The starting design is a 74-residue minibinder directed at phthalate dioxygenase reductase from Actinomycetes, and it has no well-defined position on the target. All structures and effects described here come from comparing computed models, not from measurements.

Target sequence: MSSTKPETTGNGTGNKPFSVYLALSEKEYEVPADKSILKVLEEAGESVISSCQEGTCGTCETPVLSGTVDHRCRVLDDEEREANDTMMICVSRACGNRLELDM

Starting design: SRYAYREMKRYYHRFLKKYIPDQKIKADIFMEFRKYRYDPRRALYVFEDFVNNYLPHNSEALRYLRIARALVLQ

This is the structural model for those sequences.
Amino acid sequence: MSSTKPETTGNGTGNKPFSVYLALSEKEYEVPADKSILKVLEEAGESVISSCQEGTCGTCETPVLSGTVDHRCRVLDDEEREANDTMMICVSRACGNRLELDM
Amino acid sequence: SRYAYREMKRYYHRFLKKYIPDQKIKADIFMEFRKYRYDPRRALYVFEDFVNNYLPHNSEALRYLRIARALVLQ
């Protein structure tokens, strides 16, 4: 009874921790593998825009100033994803170890 | 162009977060703006409408509106 289909990306979900720097607030936050950027920022008291929190409505879209986004939303098209200048902070993460957001 | 919309989005996002405390109102206003992500002239109208209704005397908002108009209309 030991055979199950394993999760094979990152911590089993494809998540790695990373840091996010908020350029306007001048604050940096660590985003653990088990929390979204949105959740971390809400818990810290940062002003965020969100509605569905599932990456389907677009309300959590936040401009990206630097770093490479690991896009996981269902709203951005391929051109928007490749531009790497915006992200859905409710579900998307970083490819590297740091993102800088225009917030 | 995509460049004009992208720059307007940065400023619009900043002003919504700074000046509009109600989360639902912020989300609704931003979603209206996003409808026109491929139509910079209409996106400009949304931005202008926002400034005129919520920040009509805010010099920072008015300056960015002038910049946005230059990006879109020129």

Replacements are always in the binder. Each candidate is built on, and compared with, the working design, meaning the best so far.

## Candidate 1

K9M+H13F+R34D is predicted to disfavor binding. Helix 1 becomes more hydrophobic and a charge on helix 2 is reversed, but neither version docks reliably, so contacts cannot explain the decline.

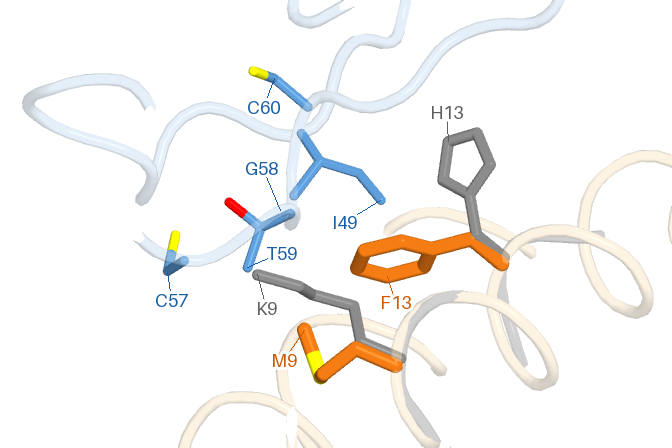
H13F and K9M near target I49, C57 and T59, with the old binder overlaid on the new pose, old side chains gray, new ones orange and target residues blue. Here and below, any dashes link polar atoms that lie close in one sampled model; the description keeps to bonds found in a majority of the models.

## Candidate 2

For K9E+A27K+Y38L, the prediction is weaker binding. The replacements reverse a charge on helix 1, add one on helix 2 and remove a loop aromatic. Placement remains uncertain.

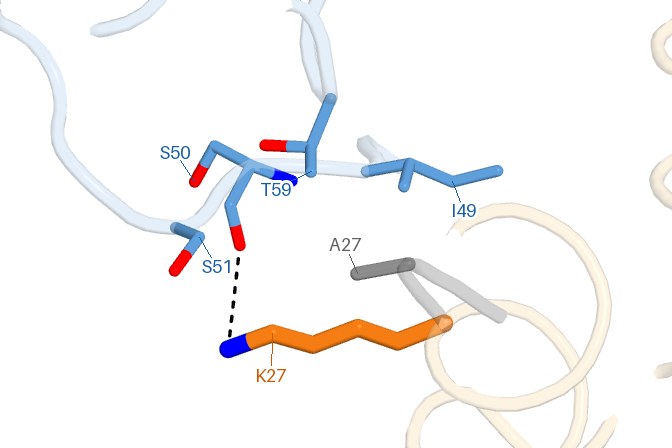
A27K beside target I49, S50, S51 and T59.

## Candidate 3

Predicted affinity for L16R is essentially unaltered. Trading this helix 1 leucine for a positive charge does not settle the binder, and the starting design is retained.

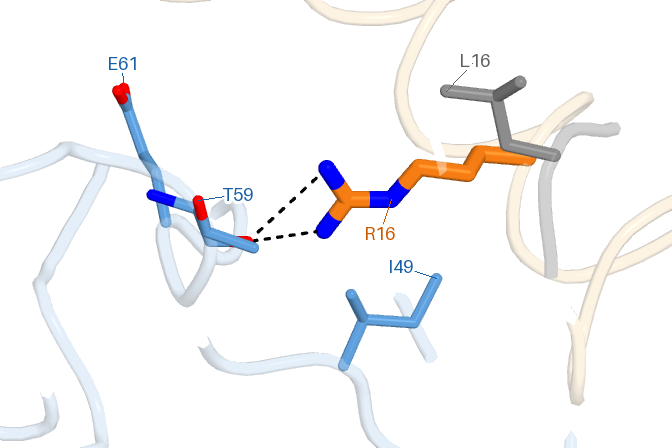
L16R with target I49, T59 and E61.

## Candidate 4

The R2Y+R6Y+R14W variant is modelled as a worse binder. Three arginines on helix 1 become aromatic. The lost charge may matter, but there is no dependable pose to show it.

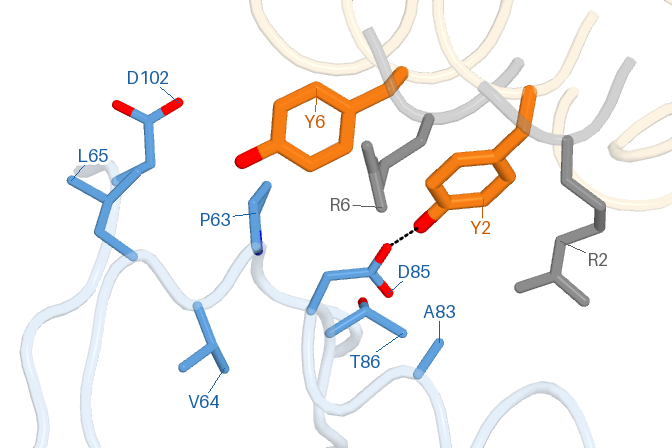
R6Y and R2Y near target P63, D85, T86 and D102.

## Candidate 5

Built into the working design, F30I+Y38H leaves predicted binding about the same. Smaller side chains in helix 2 and the following loop leave the binder's position unresolved, and neither is kept.

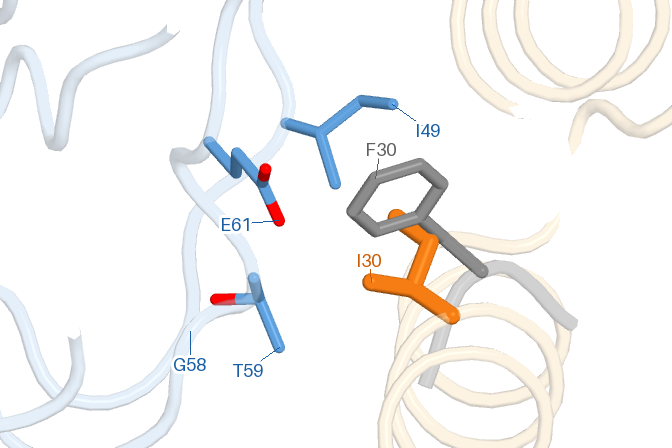
F30I next to target I49, G58, T59 and E61.

## Candidate 6

H13Q+K17Q+R37V is expected to work against binding. It places two neutral amides on helix 1 and removes a loop charge. There are still no reliable contacts to interpret.

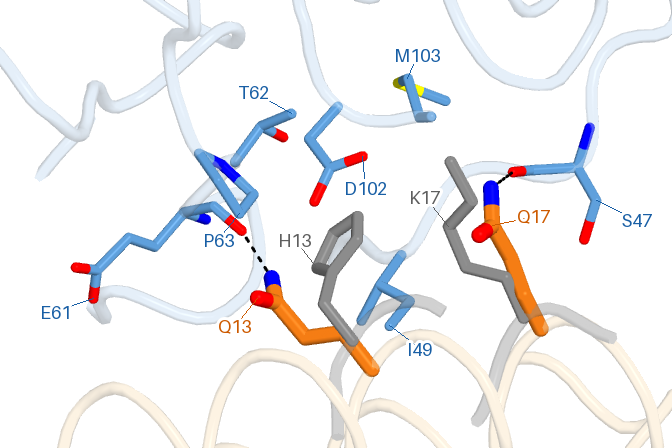
H13Q and K17Q among target S47, I49, E61 and D102.

## Candidate 7

With K17R, predicted binding improves greatly, and this becomes the working design. The binder now adopts a defined pose. On helix 1, R17 lies against target S47, I49 and M103, forms a backbone hydrogen bond with S47 and hydrogen-bonds to the backbone of D102.

Lysine carries the same charge, so charge alone is an unlikely explanation. Arginine's flat guanidinium group offers more hydrogen-bond donors and a broader packing surface, which probably anchors the helix.

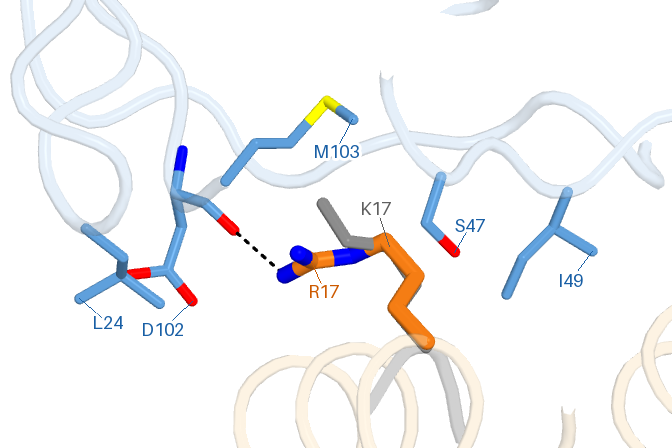
K17R with target L24, S47, I49, D102 and M103.

## Candidate 8

Computed affinity for M8I+F30M+F33M is improved, and all three are carried forward. Positions 8 and 33 make no lasting target contact, while M30 on helix 2 meets target I49, T59 and E61, as F30 does.

Binder A27 now reaches target T59, and R34 gains packing with V75 and a salt bridge to E80. Binder R6, H13 and K26 lose contacts with target D85, I49 and S47, respectively. Flexible methionine may let helix 2 seat better, although no single replacement can be credited.

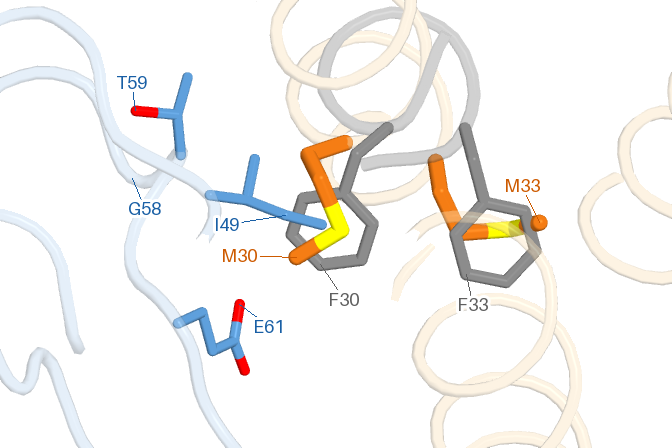
F30M and F33M, shown with target I49, T59 and E61.

## Candidate 9

K9F+P21S looks like a better binder in the models and becomes the working design. On helix 1, K9 forms a salt bridge with target E61 and a hydrogen bond with T86. F9 gives these up but keeps the packing against E61 and extends it to P63, a natural partner for an aromatic ring.

Binder R6 takes over both polar contacts, while H13 loses its hydrogen bond to the target E61 backbone. This division of labor may explain the gain, though S21, in a loop that stays off the target, could contribute.

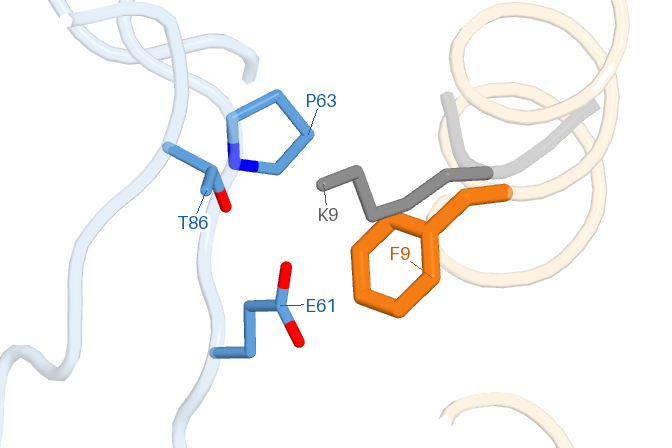
K9F beside target E61, P63 and T86.

## Candidate 10

Introducing I67L is predicted to preserve binding, and it is not adopted. This helix 4 position makes no steady target contact with either side chain. Binder H13 recovers its bond to the target E61 backbone and M31 leaves target C57, with little net effect.

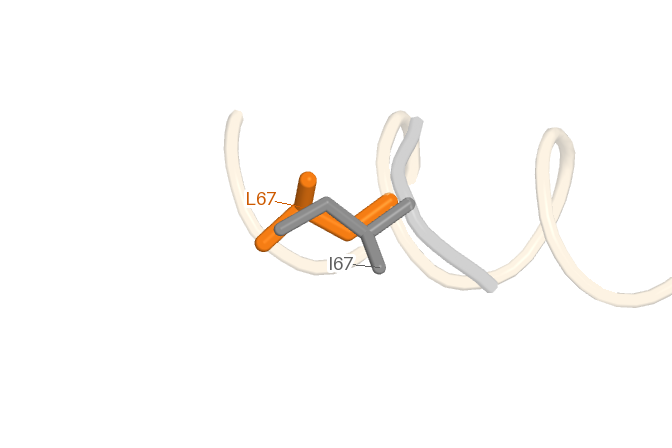
I67L, with no target residue near enough to draw.

## Candidate 11

R10L+M30K+R37K is predicted to disfavor binding strongly. On helix 1, L10 keeps R10's packing against target P63 and D102 but cannot form its salt bridge to D102. K30 hydrogen-bonds to the backbone of target T59 and E61, yet brings a charge beside hydrophobic I49. In the loop, K37 retains the salt bridges to target D77 and E80.

Binder R6 also abandons target E61 and T86 for D85. Positions 10 and 30 are the likelier causes, but their effects cannot be separated.

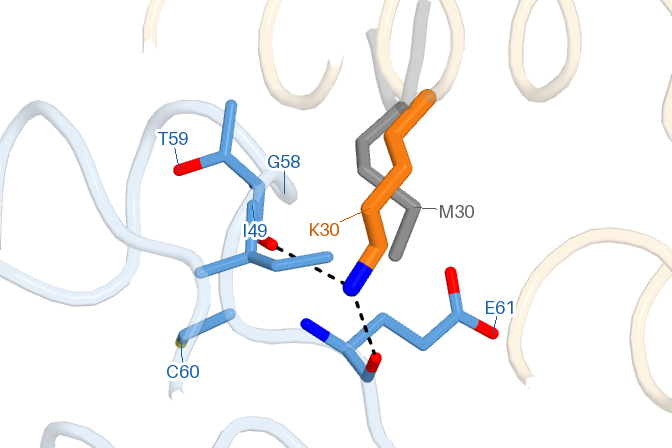
M30K near target I49, T59 and E61.

## Candidate 12

For K26A+I67L, modelled binding is weakened. Since I67L alone is neutral, K26A on helix 2 is probably responsible. Alanine still touches target I49, but binder M30 loses I49 and E61, and R17 loses its bond to the D102 backbone. Lysine's long aliphatic stem may support the packing around I49.

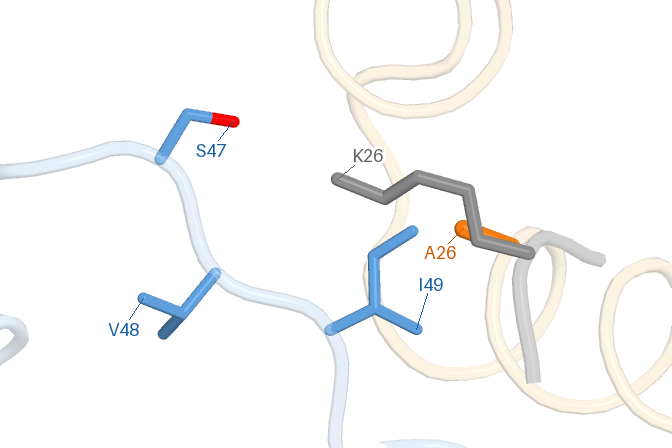
K26A with target S47, V48 and I49.

## Candidate 13

Expected affinity for R2M+R6Y is compromised. At the start of helix 1, M2 exchanges a salt bridge with target D85 for packing against E79 and E80. Y6 stays against target T86 and hydrogen-bonds to E80, but loses R6's salt bridge to E61 and hydrogen bond to T86. Neutral side chains appear to suit this acidic surface less well, despite added contacts from binder F9 and H13.

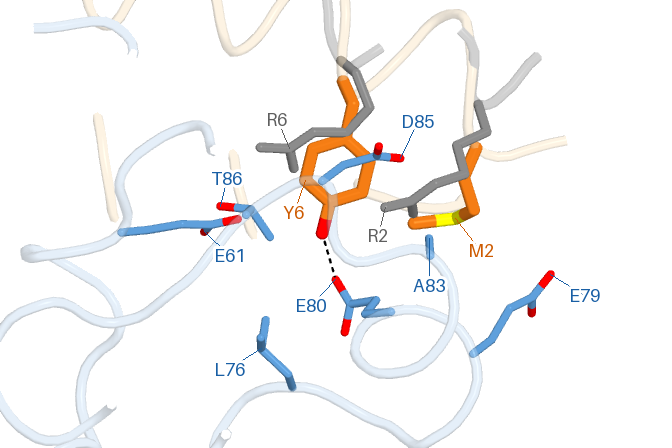
R6Y and R2M near target E61, E79, E80, D85 and T86.

## Candidate 14

The R14G+R17M variant is predicted to be a far worse binder. G14 loses R14's packing with target L24 and salt bridge to D102, and glycine may also destabilize helix 1. M17 still rests on target S47 and I49 but loses M103 and both hydrogen bonds. The pair strips away much of the hold around target D102, which plausibly accounts for the large drop.

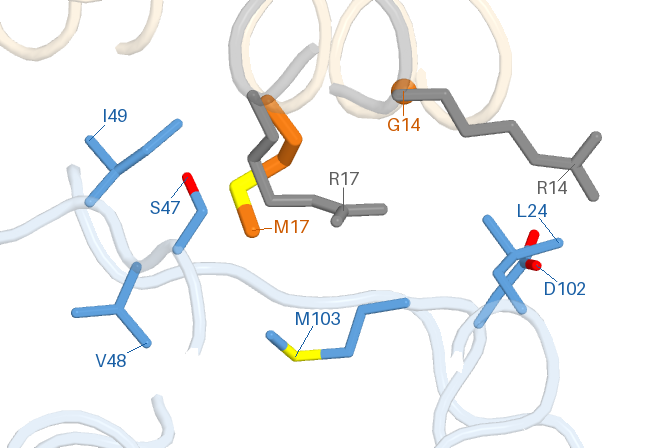
R17M and R14G alongside target L24, S47, I49, D102 and M103.

## Candidate 15

Added to the working design, Y12L+E48R+H57Y tightens predicted binding, and all three are kept. These positions, in helix 1, helix 3 and a loop, have no persistent target contact before or after. Binder H13 regains the target E61 backbone and M31 leaves target C57, but the same exchange brings no gain in candidate 10. The contacts therefore do not explain the improvement, which could reflect the binder's fold or its more positive charge.

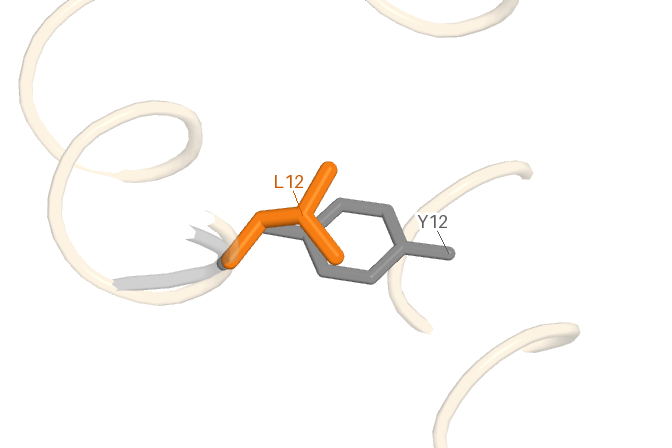
Y12L, with no target residue in drawing range.

## Candidate 16

R2E+F9Y+R10H is computed to disfavor binding sharply. On helix 1, E2 loses the salt bridge to target D85 and may be repelled by it. H10 keeps target P63 but loses the salt bridge to D102. Y9 hydrogen-bonds to the backbone of target G58 and E61 while leaving P63.

Binder R6, M30 and R37 also lose contacts. The new hydrogen bonds apparently cannot offset the lost charge pairs and packing.

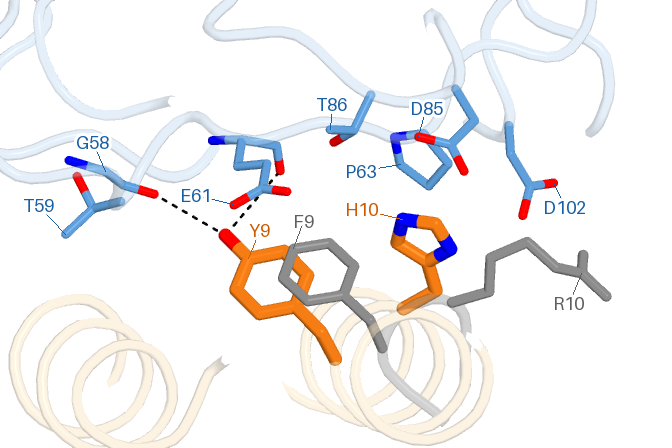
F9Y and R10H near target G58, E61, P63 and D102.

## Final design and target preferences

Candidate 15 is the best design overall, with a well-defined modelled interface and far better predicted binding than the start. It carries M8I+K9F+Y12L+K17R+P21S+F30M+F33M+E48R+H57Y.

Final design: SRYAYREIFRYLHRFLRKYISDQKIKADIMMEMRKYRYDPRRALYVFRDFVNNYLPYNSEALRYLRIARALVLQ

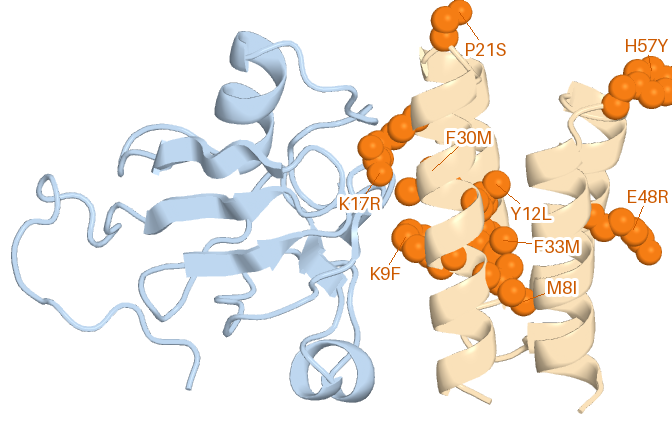
The final complex, with the target pale blue, the binder pale orange and side chains that differ from the start as orange spheres.

The predictions favor a binder that surrounds a small packing core with arginines. The clearest preference is arginine at position 17, where it combines packing and hydrogen bonding around target S47, I49, D102 and M103. Other arginines meet the target's acidic residues: R2 pairs with D85, R6 with E61, R10 and R14 with D102, R34 with E61 and E80, and R37 with D77 and E80.

Between these, the favored design places F9 and H13 against target P63, L16, K26 and M30 around I49, and A27, M30 and M31 on T59. The models argue against neutralizing or reversing the helix 1 arginines, shortening K26 to alanine and, less certainly, putting a charge at position 30. Most of these preferences rest on grouped replacements, so they are firmer as a pattern than at any one position.